Substitutions in a minibinder against a flavodoxin-like protein

The target is a flavodoxin-like fold domain-containing protein from Bacilli.

Target sequence: MKTLVIVAHPNLDKSRVNKTWLEEVKKYPEKITVHDLYASYPDWRIDVQREQELAMQHERIIFQFPFYWYSSPPLLKKWLDEVLTYGWGYTSKGGKLRGKELGLAISIGGSEMDYQPGGGDLYTIHELLSPFHATSNLIETDLLIPFTIFDTDDKSEGELVESSRLYAEYLLADKIPRFPSR

Starting binder sequence: MTPRARRRREGEAAIRRIERALARAKREGIPLSEEDENVLEWVIWVLRDGDLLEPETRERYRAILARLEA

This is the structural model for those sequences.
């Protein structure tokens, strides 16, 4: 199984979590391709054909990003808008990603307690990821259980290294739980 | 206690029940399809988050458990 990790972090070199995750993941280049979206497109001009070809070469696609303002950084949104085109990604003539696995690997500055009704963020992570659920359903991918880390500023280096090993284990797993098919 | 905290606490018993059923199925060779195992693992994730299960998913996991616990 080949896995594509599309990393969308505007300041990856300064990110403790996302950088540490990728340092571990890059040890497995035969199974995992790391694609740094911001580094690839500093002018934000996405090469749609290249992105479509890259996505089609992999059975598993993971969006890795920090959770900014209850969502992803904006260049990932631009990727979704421009790459998942009508007649390619969806509709009866689309479905080019049908049956592939789609997953999210998310670093979250806030605490797990804040993401609930009555907490500071009001909603669970599951609820806030519903646009990705809808996207996955439309393009007919199997949405995987997300990989998450909370309280990113409070994590020790040892905790980050442990999370990176768990992340690599997640990405390399032959089987990851997915949203049940209907 | 908030409704989510109550749901997380109530979900802990369901999670343990699901985990016991999965462990027993593996130990005793009880047949479990890949799809049914996936449903159970997804339910565990949702319950740990304190979220509500869709009614169809709730019915599915309960039916699987009834079979595994028979």
């Amino acid at each position: 199984m080949k896995t594509l990790v599309i990393v969308a972090h505007p300041n990856l070199d300064k990110s403790r979590v996302n950088k540490t995750w990728l340092e571990e993941v890059k040890k497995y280049p035969e199974k995992i391709t790391v694609h740094d979206l911001y580094a690839s497109y500093p002018d934000w001009r996405i090469d749609v054909q290249r992105e479509q070809e890259l996505a089609m070469q992999h059975e598993r696609i993971i969006f890795q990003f920090p959770f900014y303002w209850y969502s992803s950084p904006p260049l990932l949104k631009k990727w979704l808008d421009e790459v998942l085109t009508y007649g390619w990604g969806y509709t009866s003539k689309g479905g080019k990603l049908r049956g592939k696995e789609l997953g999210l690997a998310i670093s979250i500055g806030g605490s797990e307690m804040d993401y609930q009704p009555g907490g500071g963020d009001l909603y669970t992570i599951h609820e806030l990821l519903s646009p990705f659920h809808a996207t996955s359903n439309l393009i007919e991918t199997d949405l995987l259980i997300p990989f998450t880390i909370f309280d990113t500023d409070d994590k020790s280096e040892g905790e980050l290294v442990e999370s990176s090993r768990l992340y690599a284990e997640y990405l390399l797993a032959d089987k990851i739980p997915r949203f049940p098919s209907r | 206690m908030t409704p989510r905290a109550r749901r997380r606490r109530e979900g802990e018993a369901a999670i343990r029940r699901i985990e016991r059923a999965l462990a027993r199925a593996k130990r005793e060779g009880i047949p479990l399809s890949e799809e049914d195992e996936n449903v159970l693992e997804w339910v565990i994730w949702v319950l740990r988050d304190g979220d509500l299960l869709e009614p169809e998913t709730r019915e599915r996991y309960r039916a699987i458990l009834a079979r595994l616990e028979a």

All structures and binding changes here are computed predictions, and none has been checked by measurement.

1. What happens when the starting binder changes from R to H at position 4 and D to S at position 49? Result: The mutant ranks far better and becomes the template. The start has no reliable placement on the target, but now H4, in binder helix 1, rests against target P117 and G118. S49, in helix 2, only grazes target Y115 and T124 to H126. A ring may suit the proline surface, though neither substitution is tested alone.

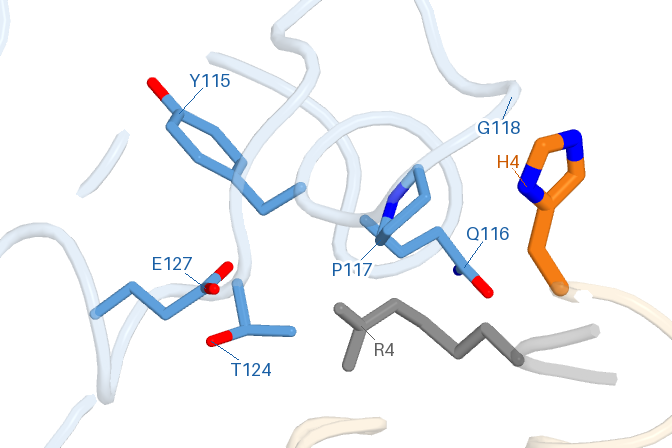
R to H at position 4 near target P117 and G118, with the old side chain gray, the new one orange and target residues blue. In every panel, a dashed line is a polar contact in that particular model; the discussion ignores those that don't recur across predictions.

2. How does the template respond to S to D at position 49, D to F at 51 and E to T at 54? Result: It ranks far worse, so none is kept. D49 gains hydrogen bonds to target T124 and the backbone of I125 and H126. In the binder's loop, F51 gives up the aspartate's hydrogen bonds to target T124 and H126 but removes a negative charge beside E127. Position 54 makes no lasting contact either way. Binder H4 and R7 lose packing on target G118 and P117, respectively, yet the contacts do not clearly explain so large a drop.

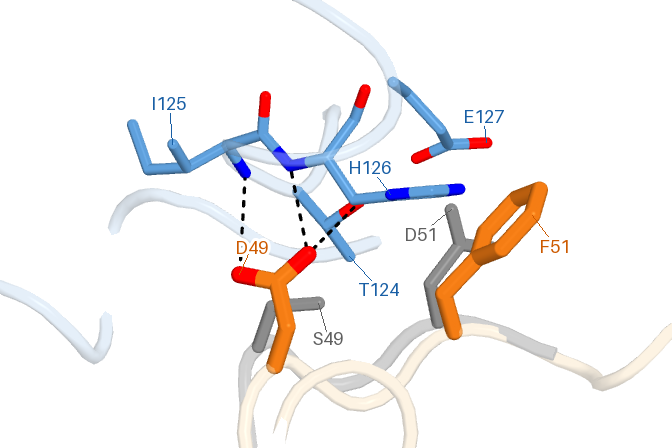
S to D at position 49 and D to F at 51, with target T124 to E127.

3. What about G to A at position 11, V to L at 46, S to D at 49 and D to F at 51? Result: This mutant ranks better and is the new template. D49 hydrogen-bonds to target T124 and the I125 and H126 backbone, while F51 lies against H126 and E127. The longer L46 keeps the valine's contact with target H126 and reaches F179, as does binder W45, although binder V39 and W42 lose some packing. A11 makes no steady contact but may stabilize helix 1. Mutant 2 shares D49 and F51, so their value appears to depend on the accompanying substitutions.

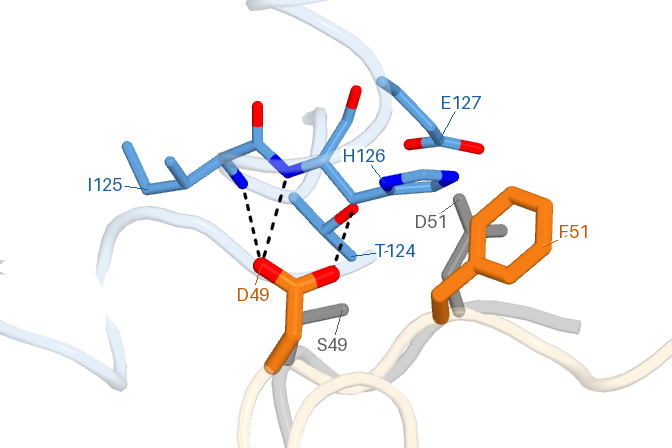
S to D at position 49 and D to F at 51, beside target T124, I125, H126 and E127.

4. What follows from R to A at position 9, L to M at 40 and E to Y at 41? Result: The trio is predicted to boost binding and is carried forward. Positions 9 and 40 stay off the interface. Y41, in helix 2, lies on target P177 as the glutamate did, and an aromatic ring plausibly suits proline better. Binder E35, N38 and V39 gain contacts with target S181, P177 and P180, respectively, while W45 leaves F179. The credit belongs to the set.

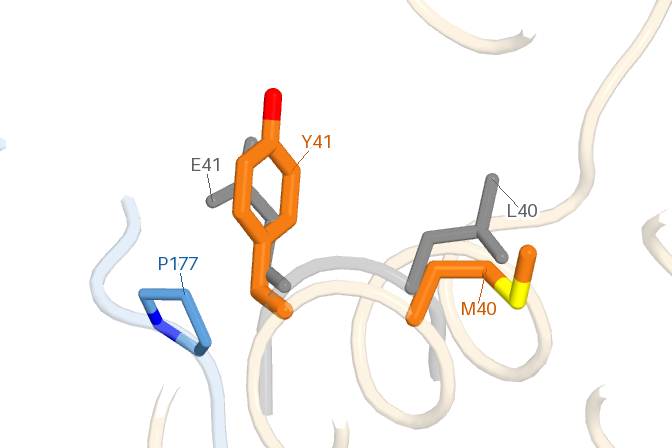
E to Y at position 41 and L to M at 40, with target P177.

5. How does the binder fare with E to P at position 34, E to M at 35, D to E at 49 and F to L at 51? Result: It ranks far worse, with no dependable binding geometry. M35 cannot reproduce the glutamate's hydrogen bonds to target S181, and proline may disturb helix 2. E49 keeps the charge but may overshoot target T124 to H126, while L51 removes the ring beside H126.

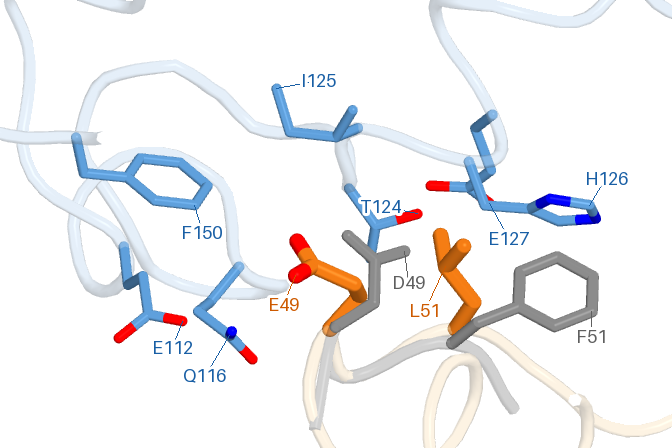
D to E at position 49 and F to L at 51, overlaid on the template's pose near target T124 to E127.

6. What comes of R to G at position 7, E to L at 35, L to M at 46 and D to N at 49? Result: These are predicted to diminish binding sharply, and the model cannot place the binder with confidence. R7 only brushes target P117 in the template, but glycine may loosen helix 1. L35 has no polar group for target S181, and M46 alters the side chain against H126. N49 lacks the charge that probably suits the target's backbone NH groups at I125 and H126.

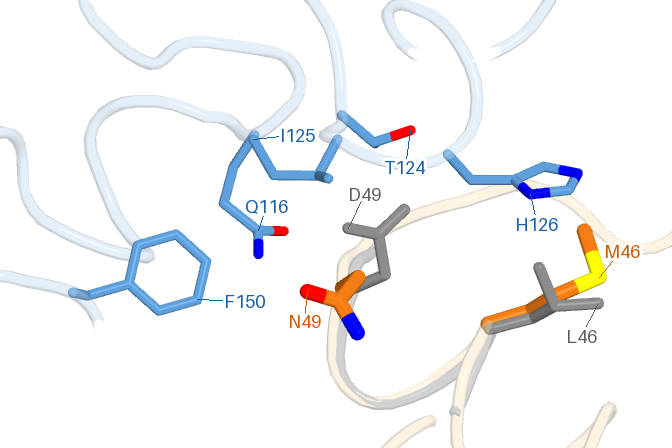
D to N at position 49 and L to M at 46, overlaid on the template's pose near target T124 to H126.

7. What is the effect of N to S at position 38 and D to Q at 49? Result: The pair ranks far worse, leaving the placement uncertain. The template's N38 packs against target P177 and R178 and hydrogen-bonds to the R178 backbone, which serine may be too short to do. Q49 is longer than aspartate and neutral, so both ends of helix 2 may lose their hold.

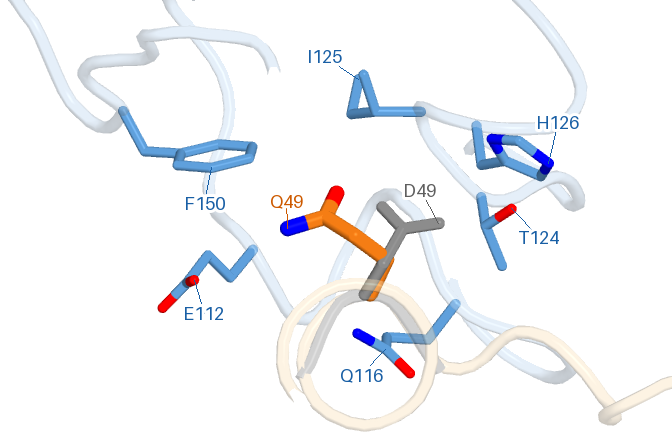
D to Q at position 49, overlaid on the template's pose near target Q116 and T124 to H126.

8. What if the binder takes V to M at position 39, Y to L at 41, R to Y at 48 and G to H at 50? Result: Predicted binding is greatly diminished, and no trustworthy complex emerges. V39 and Y41 sit against target P180 and P177 in the template, and their replacements may fit less well. R48 and G50 only skim target Q116, but rings here could crowd it or distort the binder's loop.

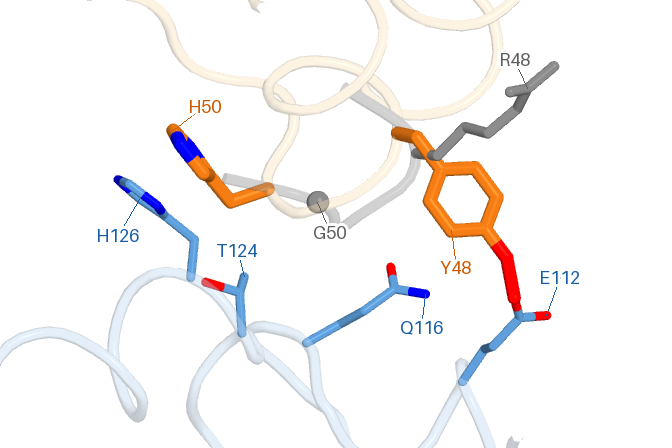
G to H at position 50 and R to Y at 48, with target E112, Q116, T124 and H126.

9. How do H to Y at position 4, D to K at 49, F to L at 51 and R to Y at 60 compare with the template? Result: They rank far worse, with no well-defined pose. K49 reverses the charge facing the target's I125 and H126 backbone, and L51 again removes an aromatic ring. The hydrogen bonds from binder H4 and R60, in helix 3, to the backbone of target P117 and S181 are also at risk.

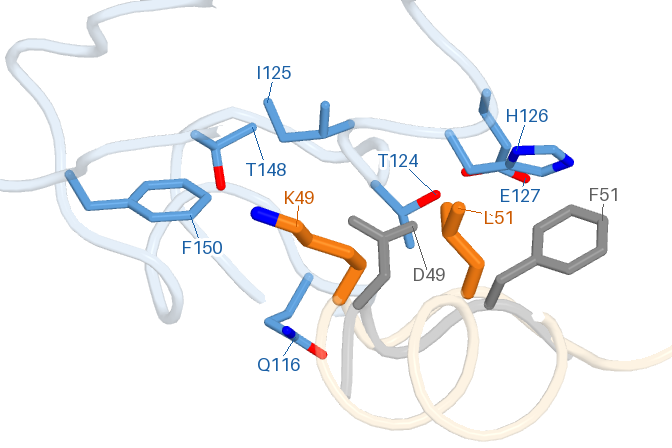
D to K at position 49 and F to L at 51, overlaid on the template's pose near target T124 to E127.

10. And H to Y at position 4 with L to N at 46? Result: A steep fall in binding is predicted, and the placement becomes unreliable. Tyrosine may be too long to copy the hydrogen bond from H4 to the target's P117 backbone. N46 puts a polar group where leucine covers target H126. Either could be responsible.

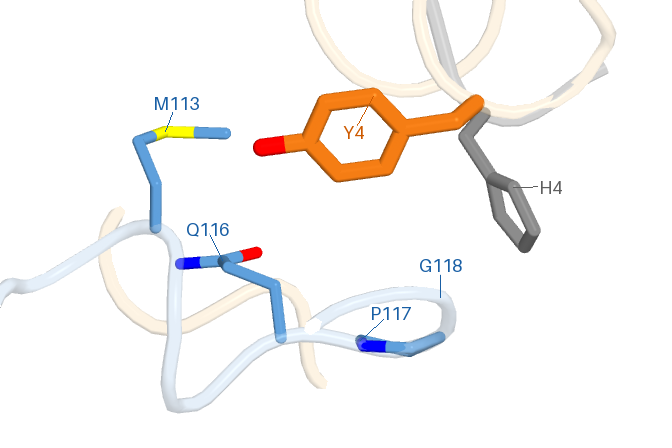
H to Y at position 4, overlaid on the template's pose near target M113 and Q116 to G118.

11. What do A to E at position 5, E to R at 10 and K to E at 26 do? Result: The mutant ranks about the same, and the template stays. These helix 1 positions have no steady target contact before or after, which probably explains why their charges matter little. Binder R48 gains a hydrogen bond from its backbone to target Q116, while D49 loses packing on I125.

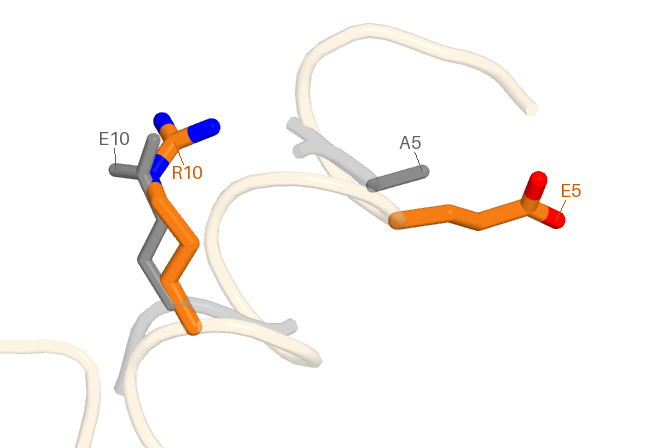
A to E at position 5 and E to R at 10, with no target residue close enough to draw.

12. Where do I to A at position 15 and V to G at 43 leave the binder? Result: Predicted binding is essentially unchanged, and neither is adopted. Neither position engages the target, with the larger side chain or the smaller. Binder R8 picks up a hydrogen bond to target Q116, and D49 again slips off I125.

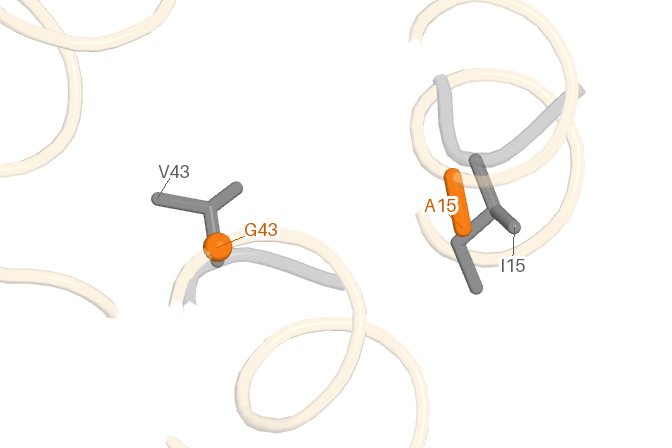
I to A at position 15 and V to G at 43, with no target residue near enough to show.

13. What happens with R to W at position 8 and D to M at 49? Result: This mutant ranks far worse and cannot be positioned reliably. In the template, R8 leans on target M113, where rigid tryptophan may not fit. Methionine's side chain cannot replace the aspartate's hydrogen bonds to target T124, I125 and H126.

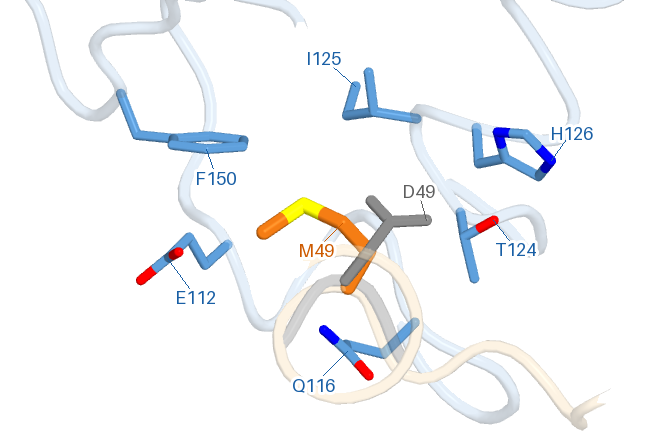
D to M at position 49, overlaid on the template's pose near target Q116 and T124 to H126.

14. What about E to L at position 35 and F to W at 51? Result: The pair is predicted to diminish binding greatly, with the pose left in doubt. L35 forfeits the side-chain hydrogen bonding to target S181, and W51 may be too bulky beside H126 and E127. D49 is untouched, so it is evidently not sufficient alone.

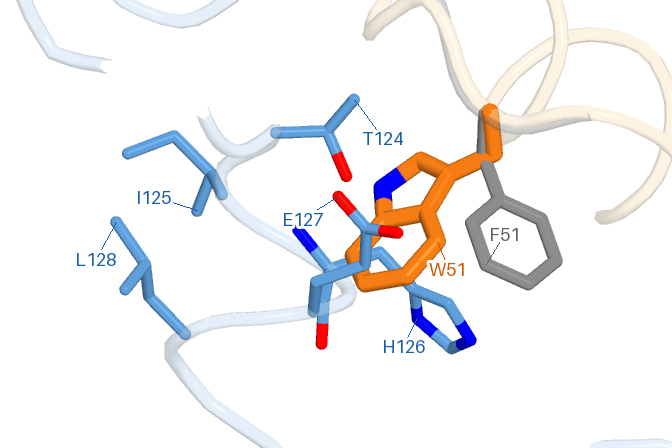
F to W at position 51, overlaid on the template's pose near target T124 to L128.

15. How does the binder respond to H to R at position 4, Y to Q at 41, D to H at 49 and T to D at 57? Result: It ranks far worse, though it still docks. R4 keeps the hydrogen bond to target P117, Q41 still touches P177, and position 57 stays clear. H49 packs on target I125 and F150 but loses all the aspartate's hydrogen bonds. Binder W45 gains contacts with target I125, H126 and F179, while E35, N38 and V39 lose contacts with S181, P177 and P180. The new packing apparently cannot offset these losses.

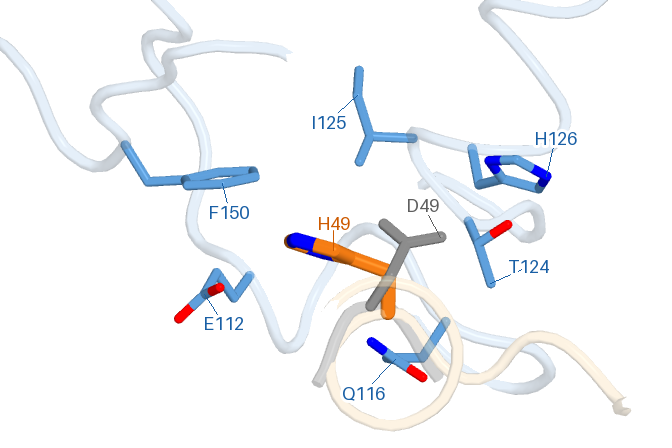
D to H at position 49, with target T124, I125, H126 and F150.

16. What follows from R to Q at position 8, E to K at 34, Y to A at 41 and R to K at 60? Result: The ranking is far worse, and no convincing complex forms. A41 removes the ring on target P177, and K34 brings a like charge toward target K175. The shorter Q8 and K60 may miss target M113 and S181, which the arginines reach.

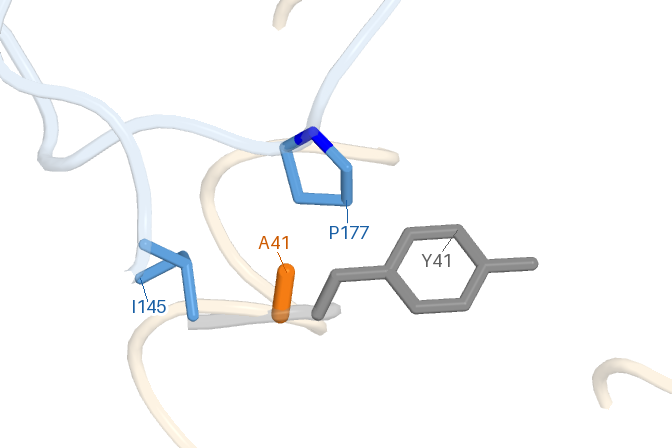
Y to A at position 41, with target I145 and P177.

17. What is the effect of E to Y at position 34, W to L at 42 and L to D at 46? Result: Binding is predicted to diminish severely, with no secure placement. E34 hardly meets the target, but W42 packs against target L143 to P146 and P177 to P180, and hydrogen-bonds to the P177 and R178 backbone. Leucine has neither that breadth nor a ring NH, making it a likely cause. D46 also replaces the nonpolar contact on target H126 with a charge.

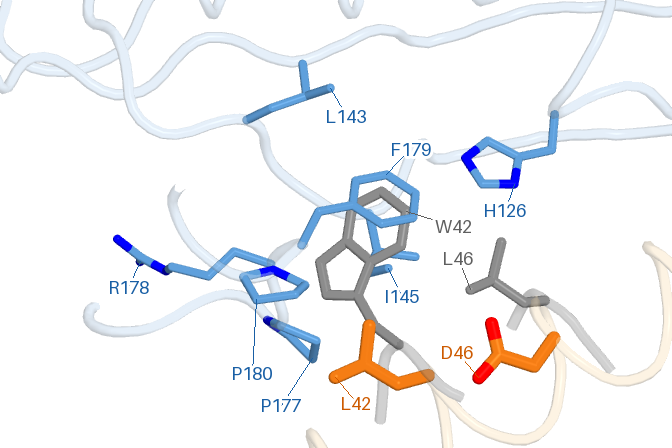
W to L at position 42 and L to D at 46, with target H126, L143, I145 and P177 to P180.

The best design overall is mutant 4, which ranks far better than the start and has a confidently predicted interface.

Final binder sequence: MTPHARRRAEAEAAIRRIERALARAKREGIPLSEEDENVMYWVIWLLRDGFLLEPETRERYRAILARLEA

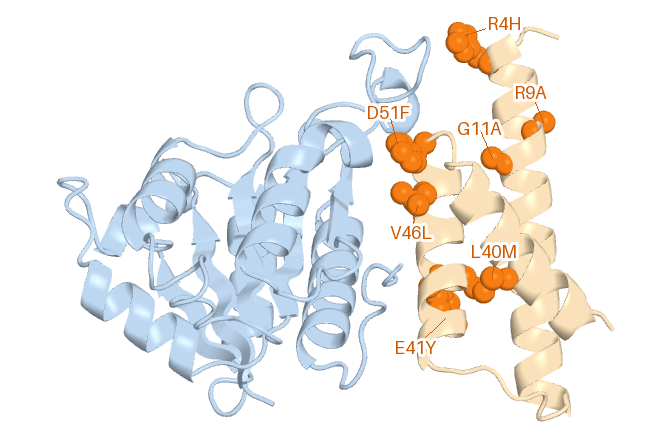
The whole final complex, with the target pale blue, the binder pale orange and side chains that differ from the start as orange spheres.

What does this target want from a binder? The predictions favor an interface carried mainly by helix 2, although grouped substitutions leave each preference an inference. Binder W42 supplies a broad ring between the target's L143 to P146 and P177 to P180 stretches, supported by W45, V39 and Y41. Polar N38, E35 and R60 hydrogen-bond along the target's tail at R178 and S181. At target T124 to E127, the favored combination is a short, negative D49 flanked by nonpolar L46 and F51. In helix 1, H4 meets target P117 and G118, and R8 meets M113.

The predictions argue against shrinking binder position 41 or 42, putting polar residues at 46 or nonpolar ones at 35, and adding bulk at 48 and 50. Once L46 and F51 are present, every mutant that replaces D49 ranks far worse. Binder positions 5, 10, 15, 26 and 43 tolerate the substitutions tried but offer no predicted gain.